# A nanobody interface with the helices of GMP synthase

The starting design is a 112-residue nanobody (VHH) that lies against a helical surface of GMP synthase from Gammaproteobacteria. Every structure and binding outcome described here comes from computation, not measurement.

Target sequence: MRVGILQADSVLPQFQKEHGDYPDMFCRILGDAGLGIEFETYAVVNGEYPINPDACDGYVITGSKKSVYDDEPWIKDLSDYIRQLHGRRKKMVGICFGHQLVAHLLGGKTEAASQGWGVGIHQSRIVQKKDFMDPAVEDFGLIVSHRDQVTELPVGAQLLAASEFCPNAMFVIDDHILALQGHPEFTREYALELMQMRAELLGVNILHAGIESLQHELHSDMVSNWIVRFIAGDPA

Starting nanobody sequence: EVQLVESGGGLVQAGGSLRLSCVASGIISDNTAMAWYRQPPGNERDWVATIYKGNTLYADSVKGRFTVSRDNAKNTLYLQMNSLEPEDTATYYCWDVFRNIWGQGTLVTVSS

Backbone model:
Amino acid sequence: MRVGILQADSVLPQFQKEHGDYPDMFCRILGDAGLGIEFETYAVVNGEYPINPDACDGYVITGSKKSVYDDEPWIKDLSDYIRQLHGRRKKMVGICFGHQLVAHLLGGKTEAASQGWGVGIHQSRIVQKKDFMDPAVEDFGLIVSHRDQVTELPVGAQLLAASEFCPNAMFVIDDHILALQGHPEFTREYALELMQMRAELLGVNILHAGIESLQHELHSDMVSNWIVRFIAGDPA
Amino acid sequence: EVQLVESGGGLVQAGGSLRLSCVASGIISDNTAMAWYRQPPGNERDWVATIYKGNTLYADSVKGRFTVSRDNAKNTLYLQMNSLEPEDTATYYCWDVFRNIWGQGTLVTVSS
Repeated sequence: MRVGILQADSVLPQFQKEHGDYPDMFCRILGDAGLGIEFETYAVVNGEYPINPDACDGYVITGSKKSVYDDEPWIKDLSDYIRQLHGRRKKMVGICFGHQLVAHLLGGKTEAASQGWGVGIHQSRIVQKKDFMDPAVEDFGLIVSHRDQVTELPVGAQLLAASEFCPNAMFVIDDHILALQGHPEFTREYALELMQMRAELLGVNILHAGIESLQHELHSDMVSNWIVRFIAGDPA
Repeated sequence: EVQLVESGGGLVQAGGSLRLSCVASGIISDNTAMAWYRQPPGNERDWVATIYKGNTLYADSVKGRFTVSRDNAKNTLYLQMNSLEPEDTATYYCWDVFRNIWGQGTLVTVSS
């Protein structure tokens, strides 16, 4: 199986030596699913796209420090490409910025979260189950790091999971789009480095809550298995 | 399994100083995220300070008065508390953030 990573941003240079870049993080967490997955990275932030959208079995859209409504030519180009993939019913998985962009483009709404920044480990409750979500669980924890969030789902979207902070934490559209606000590719270590870097921006209360939340259980491996199953189209 | 043991608490007059220690039974390094928390009598635990990779963060109530540091060779985290106030009276806890391990605490009483 071949997964295309649509890279919408990069890890800051000072963090890359220890943590890698976002494509490295996805290769690590999705490659551990043990399915012999091949990865191809397309730096869409720099205008690199697949020549043939059928070259990959599915695409993962990474996070970005930009907002989906920013006036950036690469966001417009990526938006056009996502519409093309959608029209072809190509498998897509949107993470953070990708979650927000998919919702924004297909009739939903993304805007600044009224609560401020979401950082740390957030627990989400599963509200609807799909075949790729195995094992059957009631909730899961993922790392979040976002200022914006999806506030209205696209028409036809099915909500799969919600957290107190992010009511639209995970959703699907048809059989080919999966989107989630949380970062299965982040580690606690990377999350803490981001929170420390942004300490003044976050403020004491958000920073404290984010750091304290790192004691909570993290289900990145399970969610990564769901993503792989979703792209492969295999039940169980 | 790593265990954390705090020490150095006691009774001190307002304006005084104390140095708390937290000894880890396992290895700590710059890649270990460590924190101090405190629980005033009858209240919730409050964050005091965090240290990770040479970066230190402090709660507003202790900034400028408290300093967190560590000696990796001794597997020990420190909290230097200066200009102590009665409001600093609490049980102080050491926390290994990524291992999610708490110490048992050491009591600090600041008399007026």

Numbering is sequential along each chain and follows no antibody scheme. E18 and all residues numbered from 188 upward belong to the target, and every other residue named belongs to the binder.

In CDR2, Y52 rests on target L192, E193 and Q196, while K53 forms salt bridges with E18 and E193. N55 meets Q196, and L57 meets Q196 and L207. In CDR3, W95 covers I211, E212 and Q215, V97 touches L214, F98 lies across R188, E189 and L192, and N100 touches Q215. Framework residues Y37 and W47 sit against H208. Each candidate is made from, and compared with, the best design so far, called the incumbent.

## CDR loops on the helical face

The first candidate combines F98D and N100L in CDR3, which greatly impairs predicted binding. No reliable pose emerges, so the fate of the contacts with target R188, E189, L192 and Q215 is unknown. Aspartate may be unwelcome beside acidic E189 and nonpolar L192, but the two edits cannot be separated.

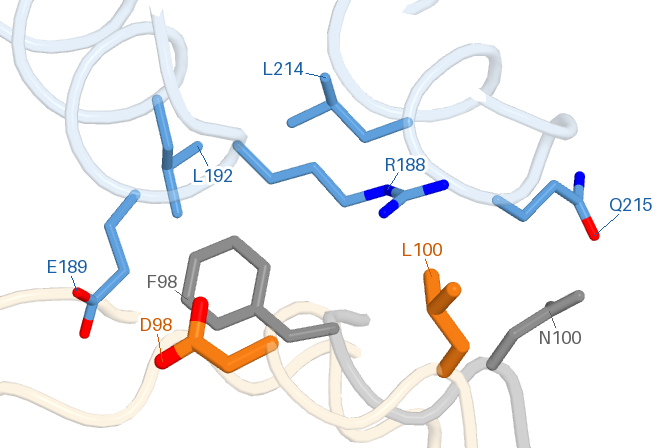
F98D and N100L near target R188, E189, L192 and Q215, with old side chains gray, new ones orange and target residues blue. The close-ups each come from a single predicted structure, whose polar contacts are dashed; only those that persist from model to model count as bonds in the text.

Following L57H in CDR2, predicted binding is essentially unaltered. Histidine keeps the leucine's contacts with target Q196 and L207, and binder T50 now reaches I211. The ring seems an adequate substitute here, but the starting design remains the incumbent.

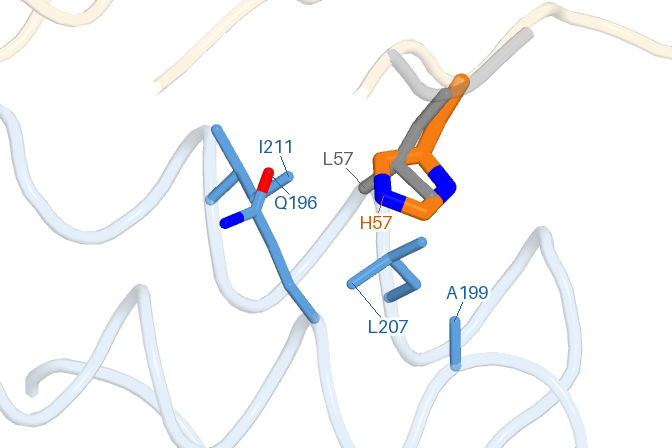
L57H near target Q196, A199 and L207.

With Y52F and N55L in CDR2, predicted affinity rises above the incumbent's. F52 keeps target L192 and Q196 and trades E193 for L207 and I211, while L55 stays on Q196. Binder N31 and Y37 gain hydrogen bonds to E18 and E212, though K53 loses its bridge to E18. Removing polar groups plausibly suits this leucine-rich surface, and both edits are carried forward.

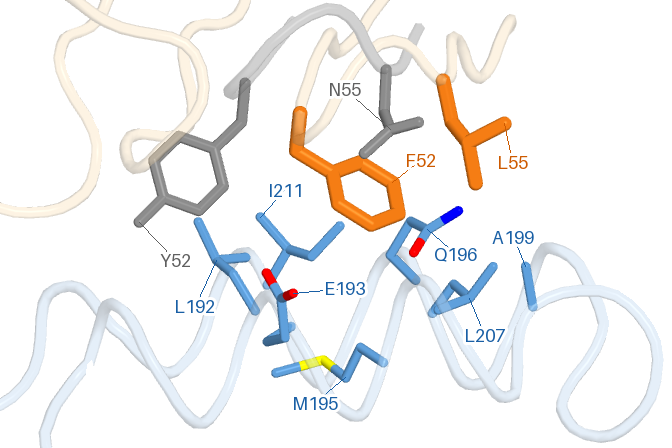
Y52F and N55L near target L192, Q196, L207 and I211.

Between the incumbent and a candidate carrying A33V in CDR1 and F52Y in CDR2, the better predicted binder is the incumbent. Valine touches target L192 just as alanine does. Tyrosine holds L192 and Q196 but gives up L207 and I211, and the N31 hydrogen bond disappears. Either crowding at 33 or the restored hydroxyl could be responsible.

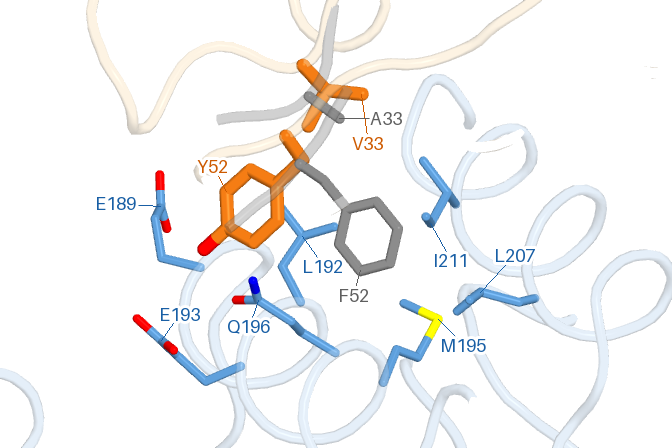
A33V and F52Y near target L192, Q196, L207 and I211.

The F98L candidate, edited in CDR3, is modelled to engage the target more strongly than the incumbent. Leucine keeps target R188, E189 and L192 while letting go of L214. Elsewhere, W47 gains V204 and L55 gains A199, but F52 loses L207 and I211. These mixed changes offer no clear explanation, although a smaller nonpolar side chain may let the binder settle more comfortably. F98L is kept.

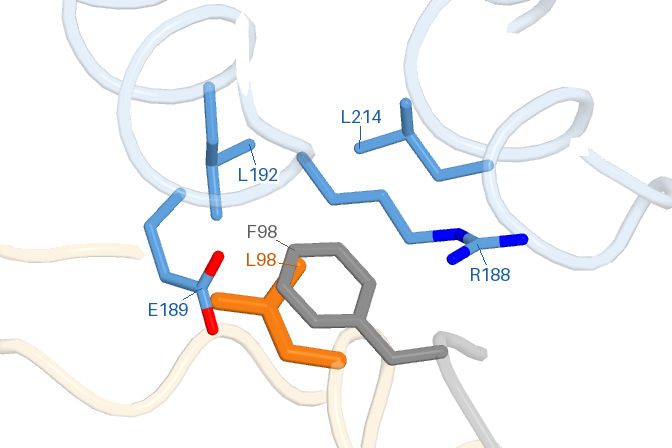
F98L near target R188, E189, L192 and L214.

## Around target Q196 and I211

L55N, which restores the original CDR2 residue, sharply weakens predicted binding. Leucine lies against target Q196, A199 and L207, whereas asparagine only grazes the first two. F52 regains L207 and I211, evidently without compensating. This lone edit suggests that nonpolar packing at 55 is a major support of the interface.

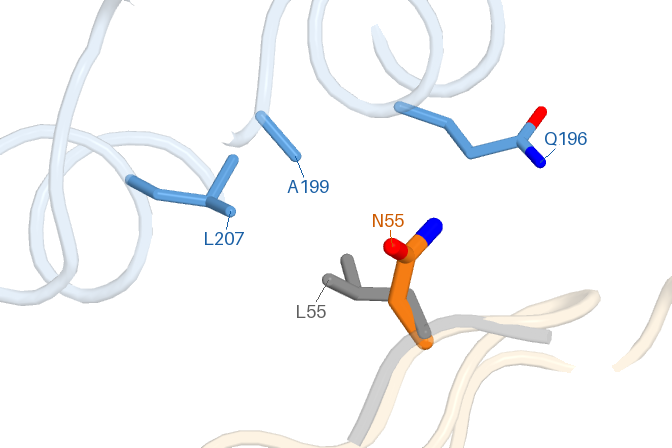
L55N near target Q196, A199 and L207.

After K53Q in CDR2 and N100T in CDR3, predicted binding is reduced. Neutral glutamine cannot keep the lysine's salt bridge and only brushes target E193 and Q196, while threonine preserves the contact with Q215. The lost charge pair is the likelier cause, though it is not tested alone.

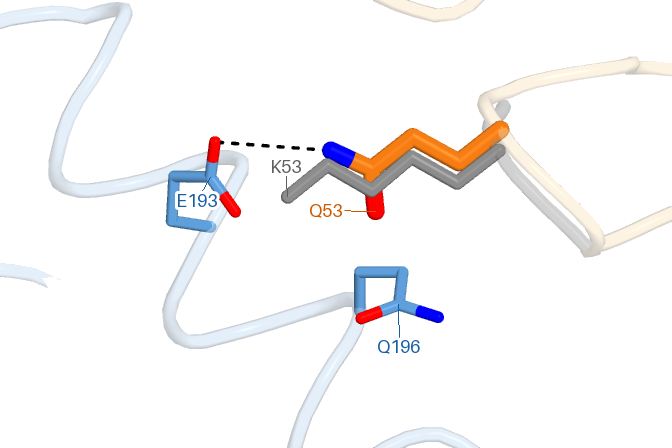
K53Q near target E193 and Q196.

With F52M in CDR2 and W95R in CDR3, predicted affinity sinks below the incumbent's. Methionine keeps target L192 and exchanges Q196 for I211. Arginine forms a salt bridge with E212 in place of the tryptophan's packing on E212 and Q215, and binder A33, L55 and V97 each lose a nonpolar partner. The new charge pair apparently cannot make up for the packing lost when both rings go.

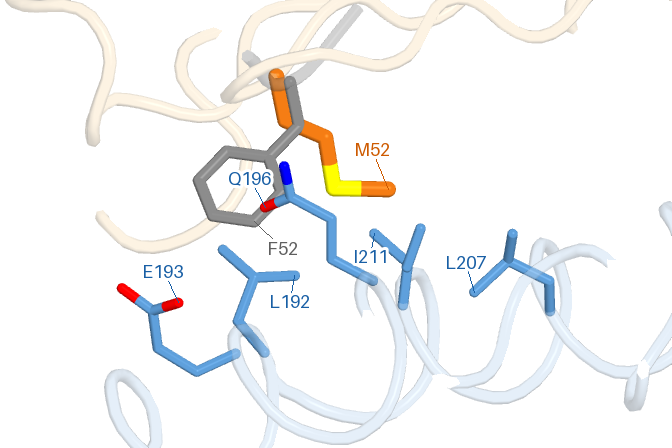
F52M near target L192, Q196 and I211.

Set against a candidate with L57I in CDR2 and V97T in CDR3, the incumbent is expected to bind better. Isoleucine retains target V204 and L207 and adds H208. Threonine, similar to valine in shape but carrying a hydroxyl, has little contact left with I211 and L214. A polar group facing these nonpolar residues is a plausible cost, although the pairing prevents a firm assignment.

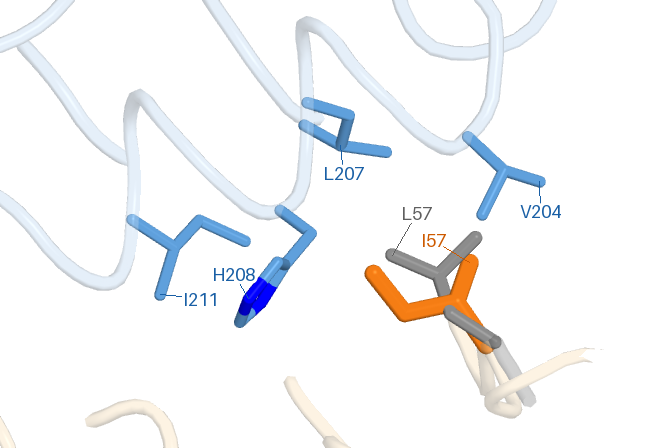
L57I near target V204, L207 and H208.

A candidate pairing T50I with L57I, both in CDR2, is predicted to hold the target more tightly than the incumbent. Where threonine hardly reaches target I211, I50 packs against both I211 and H208. I57 keeps L207 and shifts from V204 to H208, and framework W47 gains a hydrogen bond to H208. The isoleucines appear to fill the space around this histidine, and they are carried forward together, with neither credited alone.

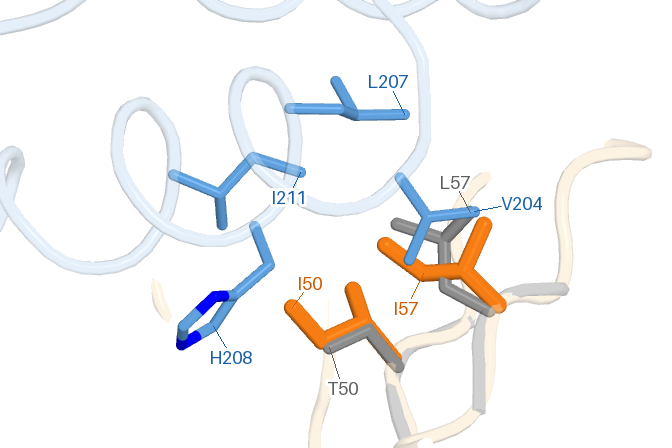
T50I and L57I near target V204, L207, H208 and I211.

## Side chains facing target L192 and L207

L98G in CDR3 severely impairs predicted binding, and no dependable pose is found. Glycine has no side chain to replace the leucine on target R188, E189 and L192, and it may also loosen the loop. Since leucine outperforms phenylalanine here, the position seems to favor moderate nonpolar bulk over either extreme.

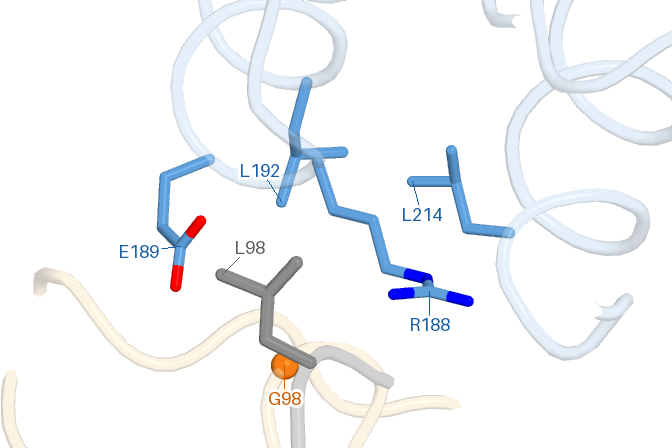
L98G laid onto the earlier design's pose, near target R188, E189 and L192.

Following L55I and I57T in CDR2, predicted binding is greatly reduced. I55 keeps only target Q196, losing A199 and L207. T57 keeps L207 but loses H208, and the W47 hydrogen bond goes too. Isoleucine branches closer to the backbone than leucine, and threonine is shorter than isoleucine, so both may fall short of their partners.

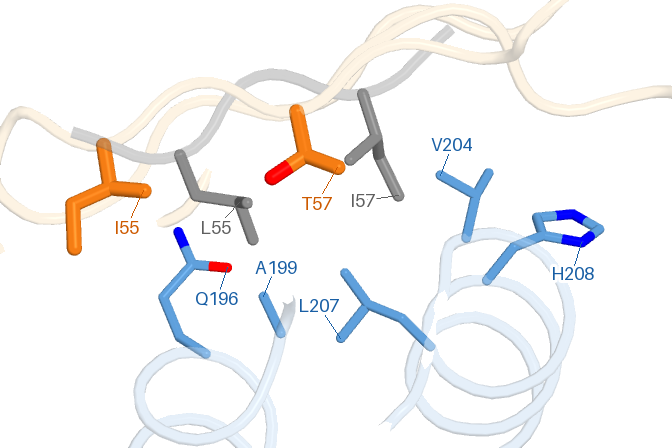
L55I and I57T near target Q196, A199, L207 and H208.

With L55M in CDR2 and L98E in CDR3, predicted affinity falls far below the incumbent's. Methionine retains target Q196 and L207 but misses A199. Glutamate touches only L192, having lost R188 and E189. Repulsion from E189 would fit the earlier aspartate result, though both acidic edits come with a second change.

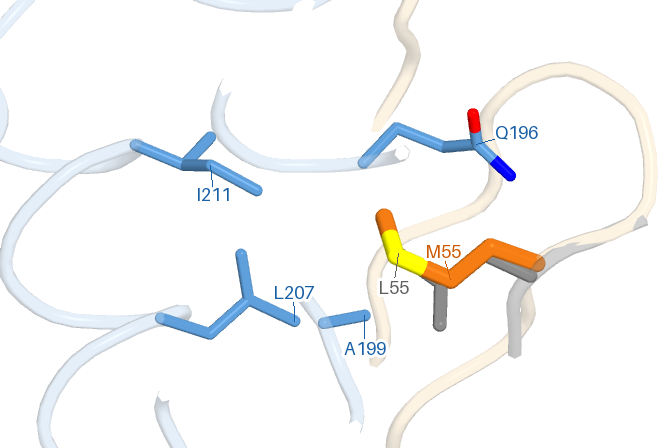
L55M near target Q196, A199 and L207.

Comparing the incumbent with the CDR2 candidate F52Y, neither is clearly the better predicted binder, so F52 stays. Tyrosine keeps target L192 and Q196 and loses E193, while I57 picks up V204. The hydroxyl seems to matter little. This hints that N55L drove the earlier gain alongside Y52F, and A33V the loss alongside F52Y, although the surrounding residues have since changed.

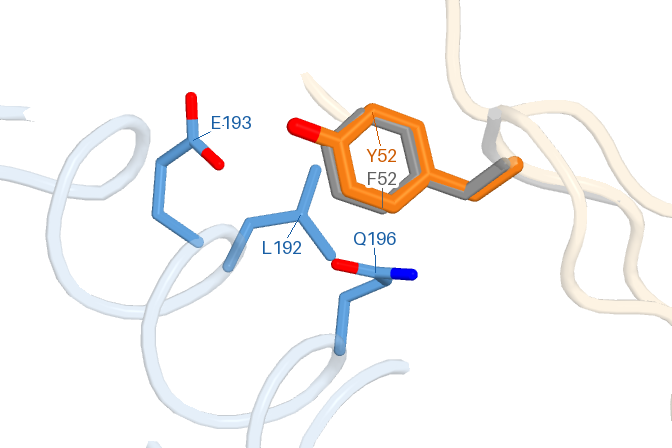
F52Y near target L192, E193 and Q196.

The I57Q candidate, also edited in CDR2, is computed to engage the target far less strongly than the incumbent. Glutamine keeps target L207 but moves from H208 to A199. Framework Y37 and W47 lose their hydrogen bonds to E212 and H208, while K53 regains its bridge to E18. Because histidine is tolerated at 57 in the starting design, polarity alone is an unlikely explanation. The shape of the side chain and its support of the framework contacts may matter more.

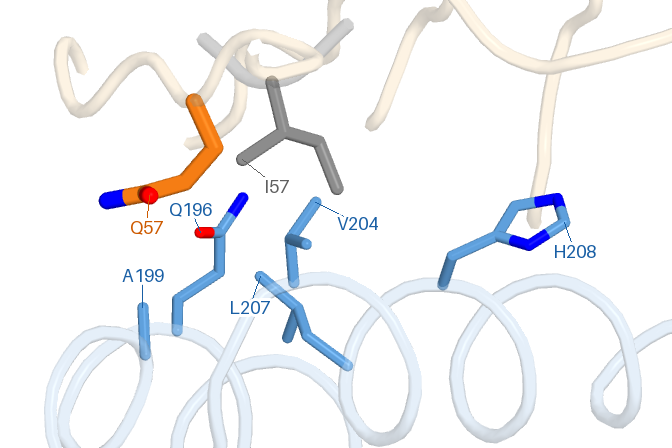
I57Q near target A199, L207 and H208.

I50L and Y58L in CDR2 together weaken predicted binding. L50 keeps target I211 but loses H208, although Y37 gains a hydrogen bond to that histidine. Position 58 only skims V204 with either side chain. Isoleucine's branching may fit better at 50, but an indirect effect of removing the tyrosine cannot be excluded.

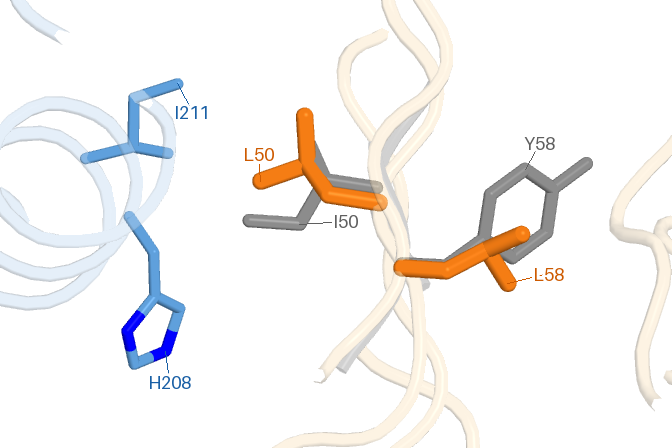
I50L and Y58L near target H208 and I211.

After A33F in CDR1 and K53N in CDR2, predicted binding is much reduced. F33 still touches target L192, but N53 loses the E193 salt bridge and scarcely reaches Q196. F52 comes away from L192 and E193, and L55 from L207. The bulky ring may displace CDR2 while the missing charge loosens it further.

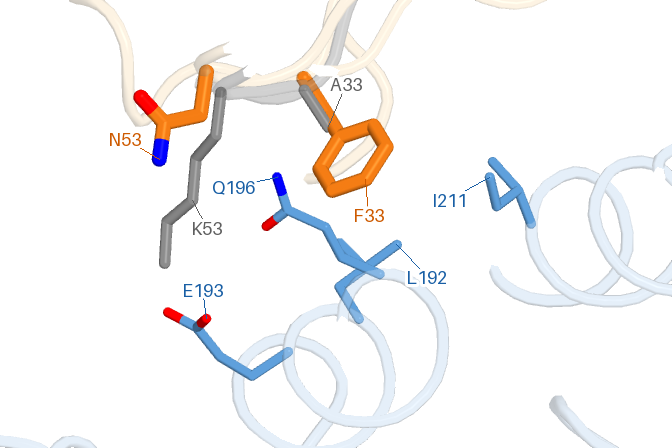
A33F and K53N near target L192, E193 and Q196.

## The assembled interface

The best design overall carries T50I, Y52F, N55L, L57I and F98L. It is predicted to bind far better than the starting design, and its modelled interface is confident.

Final nanobody sequence: EVQLVESGGGLVQAGGSLRLSCVASGIISDNTAMAWYRQPPGNERDWVAIIFKGLTIYADSVKGRFTVSRDNAKNTLYLQMNSLEPEDTATYYCWDVLRNIWGQGTLVTVSS

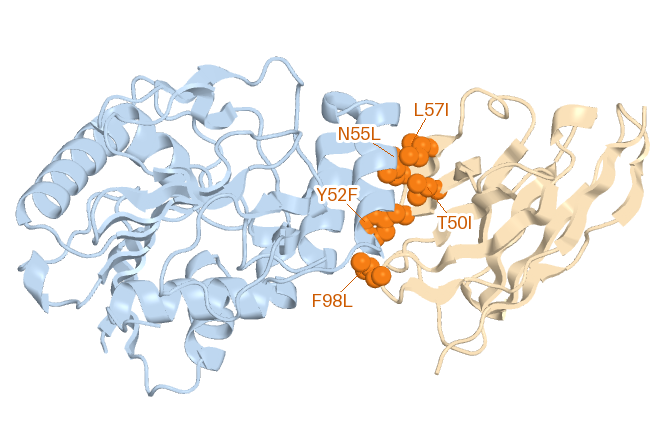
The whole final complex, with the target pale blue, the binder pale orange and side chains that differ from the start as orange spheres.

The predictions favor well-fitted nonpolar side chains along these helices. Single edits give the clearest support to leucine at binder position 55, over target Q196, A199 and L207, and to leucine at 98, over R188, E189 and L192. They also favor isoleucine over glutamine at 57, beside L207 and H208, and accept either phenylalanine or tyrosine at 52, on L192 and Q196.

Paired edits give more tentative support to isoleucine at 50 against H208 and I211, a small residue at 33 beside L192, tryptophan at 95 across I211, E212 and Q215, and valine at 97 against I211 and L214. The favored design also keeps the K53 salt bridge to E193 and the framework hydrogen bonds from Y37 to E212 and from W47 to H208.

The predictions argue most directly against asparagine at 55, glutamine at 57 and glycine at 98. Less certainly, they disfavor acids at 98, added bulk at 33, loss of the positive charge at 53, and polar replacements at 95 or 97.